# Side-chain recognition between an antibody Fv and isomaltosyltransferase

The target sequence comes from the isomaltosyltransferase (ctsY) of Sporosarcina globispora: VEYEAEFGVQSGVSTNTNHAGYTGTGFVDGFETLGDNVAFDVSVKAAGTYTMKVRYSSGAGNGSRAIYVNNTKVTDLALPQTTSWDTWGTATFSVSLSTGLNTVKVSYDGTSSLGINFDNIAIV

The starting Fv is: VH: EVQLVESGGGLVQPGRSLRLSCAASGFTFDDYAIHWVRLAPGKGLEWVSGISWDSGSIGYADSVKGRFTISRDNAKNSLYLQMNSLRAEDTALYYCAKDRWWQQESYAFDVWGQGTTVTVSS VL: QSVVTQPPSASGSLGQSVTISCTGTSSDVGGYNYVSWYQQHPGKAPKLMIFNVSKRPSGVPDRFSGSKSGNTASLTVSGLQAEDEADYYCSSYAGSNLVFGGGTKLTVL

Modelled complex:
């Protein structure tokens, strides 16, 4: 299941379309102030460890974003440099999810770096 | 402490050329896109040209395309505008302006110079 | 070449609110969220007041707010003060160009 960034709950960020190759109707940029984020309601049938992936672009260098699940920080996800702002990469992470609804956030916090363009997140 | 300073303006006749310079200080120049924006009497602000931090992306307004060339020298923290075939309608106060995003384009300018005046008159 | 339209003037009394419009097309104001507003006092360089439609740079008072609906962006200045009297310009990304509106002279009565 893919969750498009532009349909997540956006805080301090915005949807744009000025770079090619995004899925859906656009991508999210503007991560620059602590707490800027996109949040998703992710529902699973059983509690357990899941692999999730983020599709992104990081044309200026090796970036990072914090991942929160149910308001608890899970990891600082490395987002290795892409060859340009028009090319897209994938980064994966493991996360423990509870049965039913989980709030998953991709967030710019005190350990995050660089601007990135965020396209989607998915359970792999 | 972050500064942009324009120079090279003056009075020139139509059809002649002029080269504007913009000197940057107080920030890492080669990390930011920089633009030329002009203010003409009675016409307001007009975007003229922009160049990305690495010169990989360059744009021009239709009104100047083919006549003006933007360039940058990151070693000298300088932006340039070569203006050829000048016309009376190019008369304006020319600003250089810095994009606010590091190695990315926001198209929002957080630092401006005070401008240099170009007058194109017979 | 994209054209973005602003009213040439606006006015309001001290303490009141005024809204300035910025109307473009689906190829600029309506198509992207790279919309900015600049304040310019006579003889001074423009100052960025709003970016990304509605965000304020550090140091800009929260009585300045921005919004967008369809092809029209708006700047609202509430609690008008004498120093708000200035020219205001919107700008929008337009695909390969950046375009400015023609400017609005705001008078504080």
């Amino acid at each position: 299941v893919e969750y498009e960034a532009e349909f997540g709950v956006q805080s301090g960020v915005s949807t744009n379309t000025n770079h090619a190759g995004y899925t859906g109707t656009g991508f999210v940029d503007g991560f620059e102030t602590l707490g800027d984020n996109v949040a998703f309601d992710v529902s699973v049938k059983a509690a357990g460890t899941y692999t999730m992936k983020v599709r992104y672009s990081s044309g200026a260098g090796n970036g990072s974003r914090a991942i929160y699940v149910n308001n608890t920080k899970v990891t600082d996800l490395a987002l290795p440099q892409t060859t340009s702002w028009d090319t897209w990469g994938t980064a994966t992470f493991s996360v423990s999810l509870s049965t039913g609804l989980n709030t998953v956030k991709v967030s710019y916090d005190g350990t995050s770096s660089l601007g990135i363009n965020f396209d989607n997140i998915a359970i792999v | 402490e972050v500064q942009l300073v324009e120079s090279g303006g003056g009075l020139v006749q139509p059809g002649r050329s002029l080269r504007l310079s913009c000197a940057a200080s107080g920030f890492t120049f080669d990390d930011y896109a920089i633009h030329w924006v002009r203010l003409a009497p009675g016409k307001g602000l007009e975007w003229v040209s922009g160049i990305s931090w690495d010169s990989g992306s360059i744009g021009y307004a239709d009104s100047v395309k083919g006549r003006f060339t933007i360039s940058r020298d990151n070693a000298k923290n300088s932006l340039y505008l070569q203006m050829n075939s000048l016309r009376a309608e190019d008369t304006a106060l020319y600003y250089c302006a810095k994009d606010r995003w590091w190695q990315q384009e926001s198209y929002a300018f957080d630092v401006w110079g005070q401008g240099t005046t170009v007058t194109v008159s017979s | 070449q994209s054209v973005v339209t602003q009213p040439p003037s606006a006015s309001g009394s001290l303490g009141q609110s005024v809204t300035i419009s910025c109307t473009g097309t689906s190829s600029d104001v309506g198509g992207y969220n790279y919309v900015s507003w600049y304040q310019q006092h006579p003889g001074k360089a423009p100052k960025l007041m709003i970016f990304n439609v509605s965000k304020r740079p550090s140091g800009v008072p929260d009585r300045f707010s921005g919004s967008k609906s369809g092809n029209t962006a708006s700047l609202t200045v509430s609690g008008l003060q004498a120093e708000d009297e200035a020219d205001y310009y919107c700008s929008s990304y337009a695909g390969s160009n950046l375009v400015f509106g023609g400017g609005t002279k705001l008078t504080v009565l």

Binder residues carry the prefix VH or VL, and all others belong to the target. Numbering is sequential along each chain.

The site combines strand residues, including Asn16, Asp29, Asp36 and Asn117, with loops bearing Asn18, Glu32, Ala60, Trp85 and Leu114. CDR-H3 reaches from the acidic Asp29 and Glu32 to the nonpolar Ala60, Trp85 and Leu114. VL covers the polar stretch from Gly12 to Asn18 and also meets the acidic residues.

All structures and binding outcomes here are a computer model's predictions, with none measured experimentally.

## 1. VH Trp102Ile

In CDR-H3, VH Trp102 rests against Ala60 and Leu114. Swapping it for isoleucine leaves predicted affinity about the same, and the starting design remains the current lead. Isoleucine only grazes Ala60. Elsewhere, Glu32 gains contact with VH Trp101 but loses its salt bridge to VL Lys55. The large indole appears dispensable.

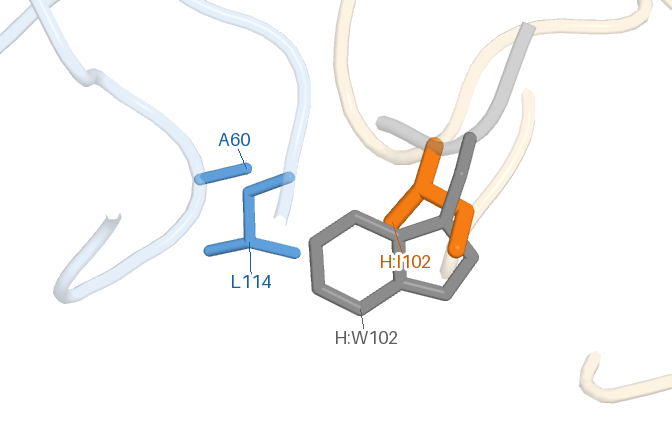
VH Trp102Ile near Ala60 and Leu114, with the old side chain gray, the new one orange and target residues blue. Dashes in these pictures mark polar contacts in a single prediction; the discussion ignores those that don't recur across predictions.

## 2. VH Trp102Met

Flexible methionine replaces the same tryptophan over Ala60 and Leu114. This variant is a poorer predicted binder. Methionine just brushes Leu114, and although VH Trp101 gains packing against Glu32, contacts disappear between VL Tyr34 and Asp29, VL Phe51 and Glu32, and VL Lys55 and Asp36. A loose fit here may unsettle the wider interface.

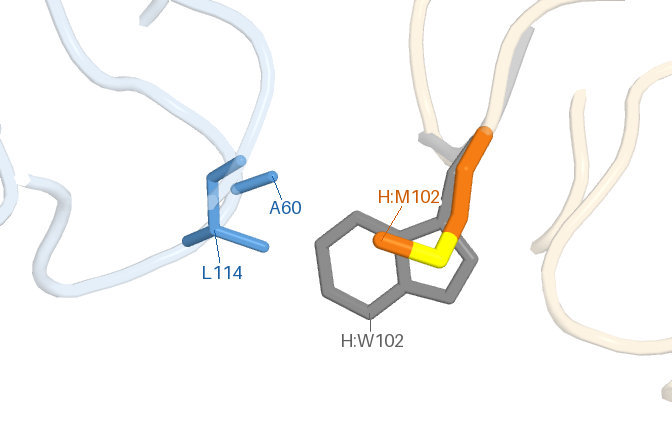
VH Trp102Met with Ala60 and Leu114.

## 3. VL Phe51Tyr

The framework residue VL Phe51 lies against Glu32, and tyrosine adds a hydroxyl to its ring. Predicted affinity is far lower. The model cannot place this variant reliably, so its contacts offer no explanation. Lack of room for the hydroxyl is one possibility.

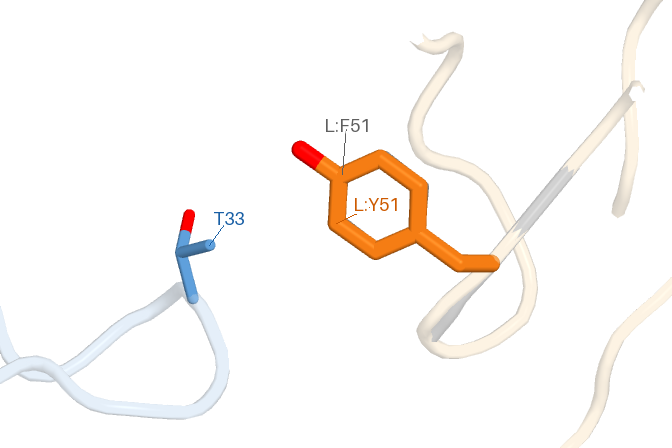
VL Phe51Tyr with Thr33, the old binder superimposed on the new pose.

## 4. VH Trp102Phe

Phenylalanine offers Ala60 and Leu114 a smaller aromatic ring than that of VH Trp102. The swap is predicted to boost binding, and the variant becomes the current lead. Both packing partners are retained. A compact, flat ring may fit this nonpolar patch more neatly than indole while covering it better than isoleucine or methionine.

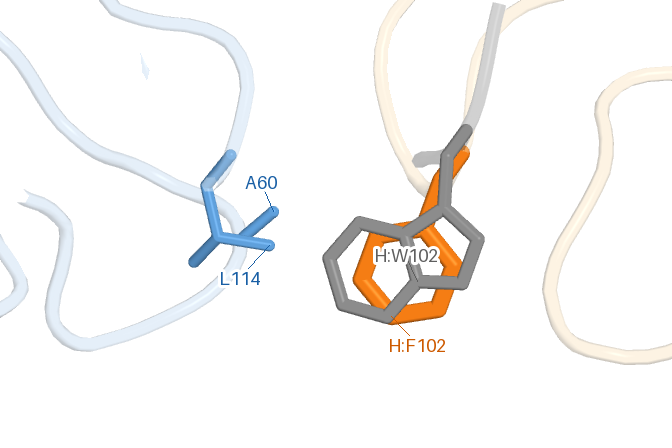
VH Trp102Phe beside Ala60 and Leu114.

## 5. VH Gln104Asn

VH Gln104, also in CDR-H3, leans on Trp85 and hydrogen-bonds to Asn117. Asparagine keeps the amide on a chain one carbon shorter. The variant scores far below the current lead. No dependable pose emerges, so it is only an inference that the shorter amide fails to reach Asn117.

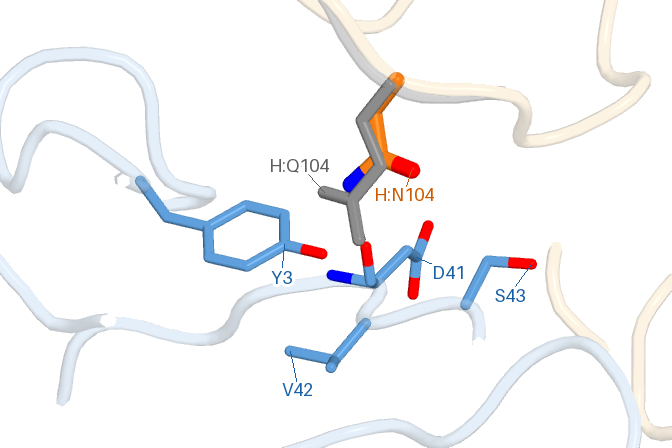
VH Gln104Asn with Tyr3, Asp41, Val42 and Ser43, the old binder overlaid on the new pose.

## 6. VH Gln104Met

Methionine puts a thioether in place of the glutamine amide, beside Trp85 and Asn117. This is expected to reduce affinity sharply. The binding geometry is uncertain, but methionine is a poor hydrogen-bonding partner, which suggests that length without polarity is insufficient.

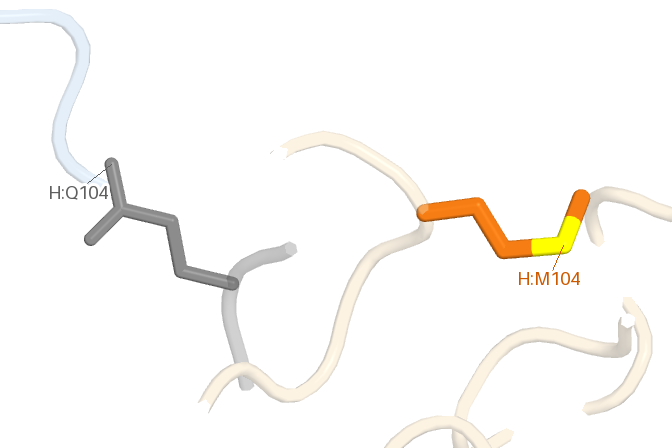
VH Gln104Met, with the old binder superimposed on the new pose.

## 7. VH Gln104Lys

Lysine brings a long, positively charged side chain to where glutamine meets Trp85 and Asn117. Predicted affinity is higher, and the swap joins VH Phe102 in the current lead. Lysine preserves both interactions, adds packing against Gly115 and forms a salt bridge with Asp29. Its advantage probably lies in doing two jobs: the methylenes lie along the indole while the ammonium group reaches polar partners.

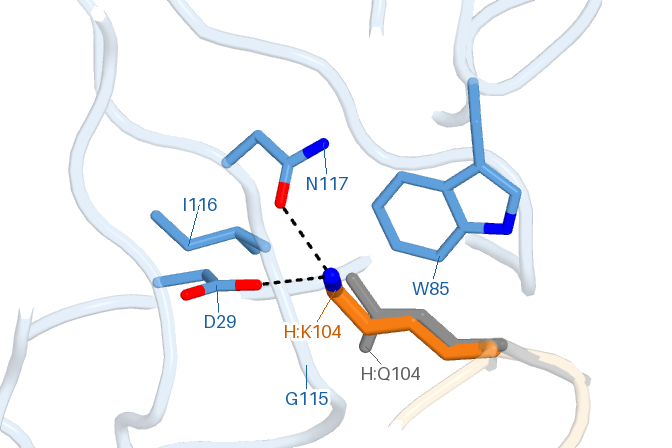
VH Gln104Lys among Asp29, Trp85, Gly115, Ile116 and Asn117.

## 8. VH Phe102Met

With VH Lys104 in place, methionine replaces the phenyl ring covering Ala60 and Leu114. The swap is predicted to diminish binding. Both contacts become marginal, and VH Trp101 gains Gly115 but loses its Gly30 contact and a hydrogen bond it makes to Glu32 in the current lead. Again, a flexible chain seems to support the loop less well than a ring.

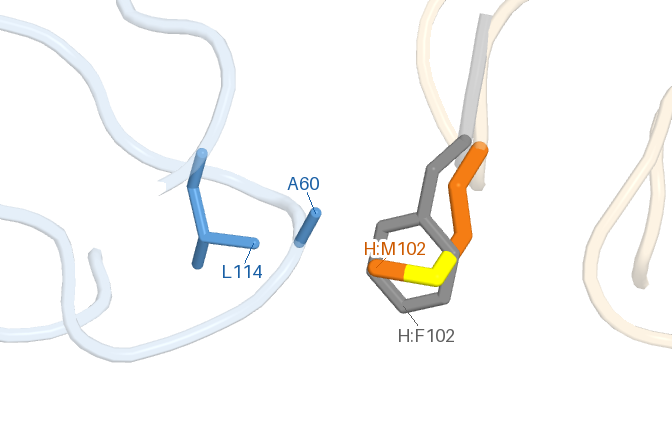
VH Phe102Met next to Ala60 and Leu114.

## 9. VH Gln103Trp

In the current lead, VH Gln103 of CDR-H3 touches Ala60 and makes a backbone hydrogen bond to Trp85. With tryptophan there, the Fv is a much poorer predicted binder. Both interactions survive, but among other shifts VH Phe102 leaves Ala60 and VH Trp101 loses its hydrogen bond to Glu32. The bulky ring may displace its neighbors.

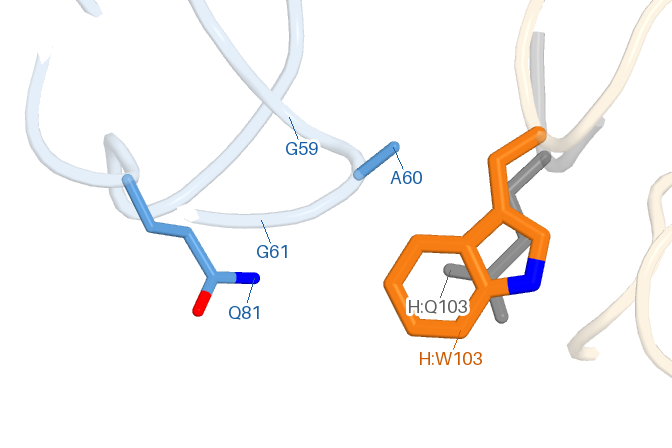
VH Gln103Trp with Gly59, Ala60, Gly61 and Gln81.

## 10. VH Gln103Ile

Isoleucine, branched close to the backbone, replaces the same glutamine at Ala60 and Trp85. Predicted affinity falls steeply. The Ala60 contact persists, but the backbone hydrogen bond is gone. Despite new packing elsewhere, VH Phe102 loses Ala60, and Glu32 loses its hydrogen bond with VH Trp101 and its contact with VL Phe51. Branching plausibly distorts the loop.

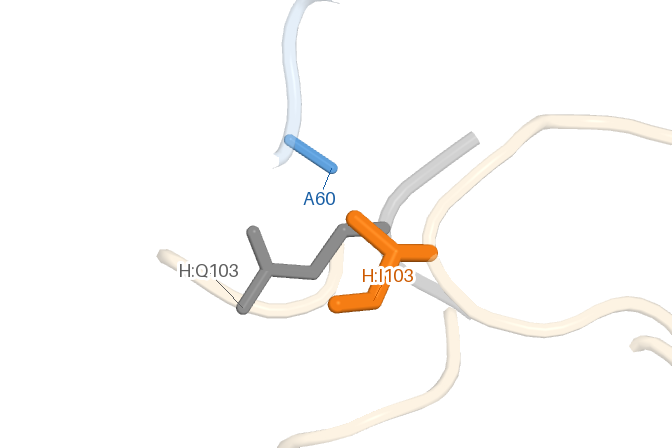
VH Gln103Ile beside Ala60.

## 11. VH Gln103Arg

Arginine lengthens and charges the residue that meets Ala60 and bonds through its backbone to Trp85. This variant scores above the current lead and takes its place. The contacts are unchanged and do not explain the gain. A slender stem may preserve the loop's shape as glutamine does, while the charge may complement the acidic site.

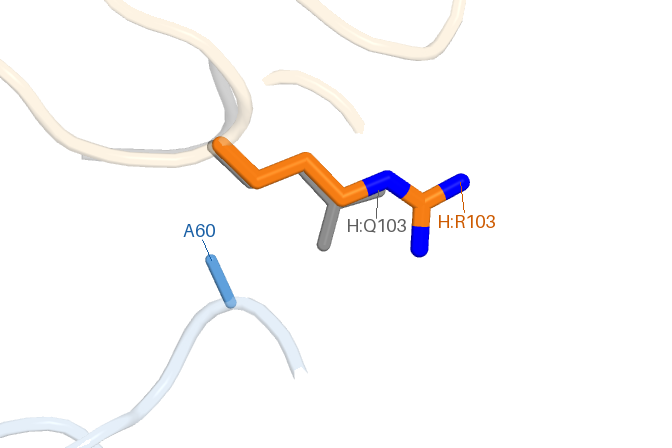
VH Gln103Arg beside Ala60.

## 12. VH Lys104Thr

Short, neutral threonine replaces the lysine that engages Asp29, Trp85, Gly115 and Asn117. The swap is predicted to diminish binding greatly. Only the Trp85 contact remains, and VH Trp101 also parts from Asp29. Together with the asparagine and methionine variants, this suggests a need for both reach and a polar tip.

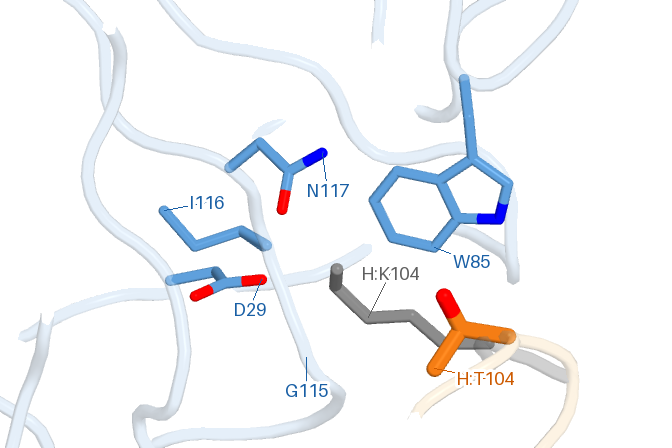
VH Lys104Thr among Asp29, Trp85, Gly115, Ile116 and Asn117.

## 13. VL Tyr93Asn

VL Tyr93 in CDR-L3 sits against Asn18. With asparagine in its place, predicted affinity is lower. The smaller residue scarcely reaches Asn18, and VH Lys104 loses Gly115, although VH Trp101 and VL Tyr34 gain contacts. The ring probably supplies a packing surface that a short amide cannot match.

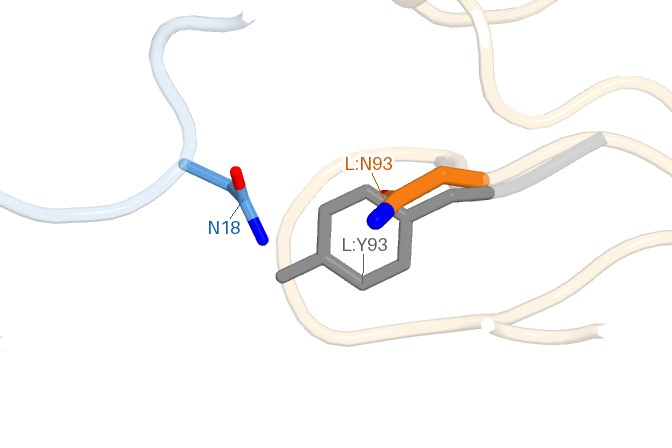
VL Tyr93Asn with Asn18.

## 14. VL Tyr34Lys

VL Tyr34 in CDR-L1 nestles against Asn16, Asn18 and Asp29, hydrogen-bonding to the latter two. A swap to lysine is expected to reduce affinity severely. Lysine keeps the Asn16 contact and forms a salt bridge with Asp29, but gives up Asn18, while VH Trp101 shifts off Asp29 and Gly30. An ion pair apparently cannot replace the tyrosine's combined shape and hydrogen bonding, perhaps because VH Lys104 already pairs with Asp29.

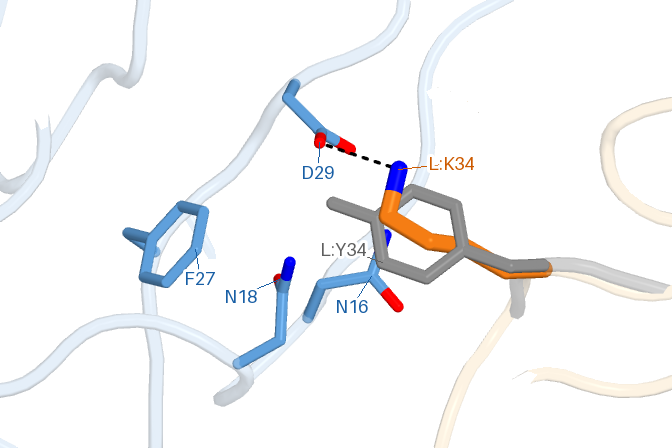
VL Tyr34Lys with Asn16, Asn18, Phe27 and Asp29.

## What the target wants from a binder

The best design in the series carries VH Trp102Phe, VH Gln103Arg and VH Gln104Lys. Its interface is confidently modelled, and its predicted affinity is far higher than that of the start.

Its sequence is: VH: EVQLVESGGGLVQPGRSLRLSCAASGFTFDDYAIHWVRLAPGKGLEWVSGISWDSGSIGYADSVKGRFTISRDNAKNSLYLQMNSLRAEDTALYYCAKDRWFRKESYAFDVWGQGTTVTVSS VL: QSVVTQPPSASGSLGQSVTISCTGTSSDVGGYNYVSWYQQHPGKAPKLMIFNVSKRPSGVPDRFSGSKSGNTASLTVSGLQAEDEADYYCSSYAGSNLVFGGGTKLTVL

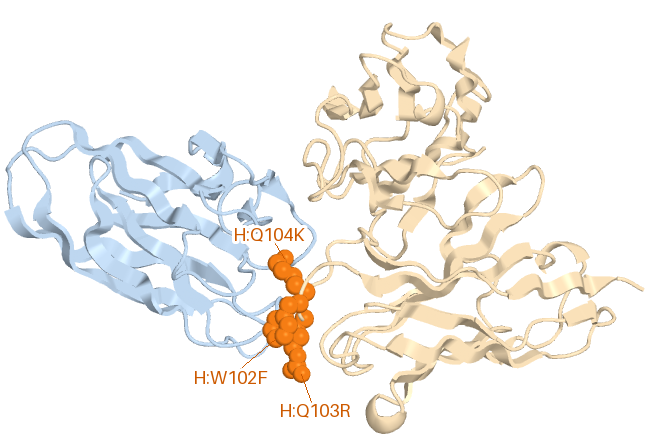
The whole final complex, with the target pale blue, the binder pale orange and side chains that differ from the start as orange spheres.

The predictions favor a CDR-H3 that combines aromatic packing with long cationic side chains. That means a compact ring at VH 102 over Ala60 and Leu114, arginine at VH 103 with its backbone bonded to Trp85, and lysine at VH 104 to span Trp85, Asp29 and Asn117. In VL, they favor keeping VL Tyr34 at Asn18 and Asp29, VL Tyr93 against Asn18, and VL Phe51 against Glu32. VH Arg100, VH Trp101, VL Asn33 and VL Lys55 also make polar contacts in the model, though no variant tests them.

The predictions disfavor methionine at VH 102, bulky or branched hydrophobic residues at VH 103, and short or nonpolar ones at VH 104. They also argue against lysine at VL 34, asparagine at VL 93 and an added hydroxyl at VL 51. Positive charge appears to help where it preserves the existing packing and hydrogen bonds.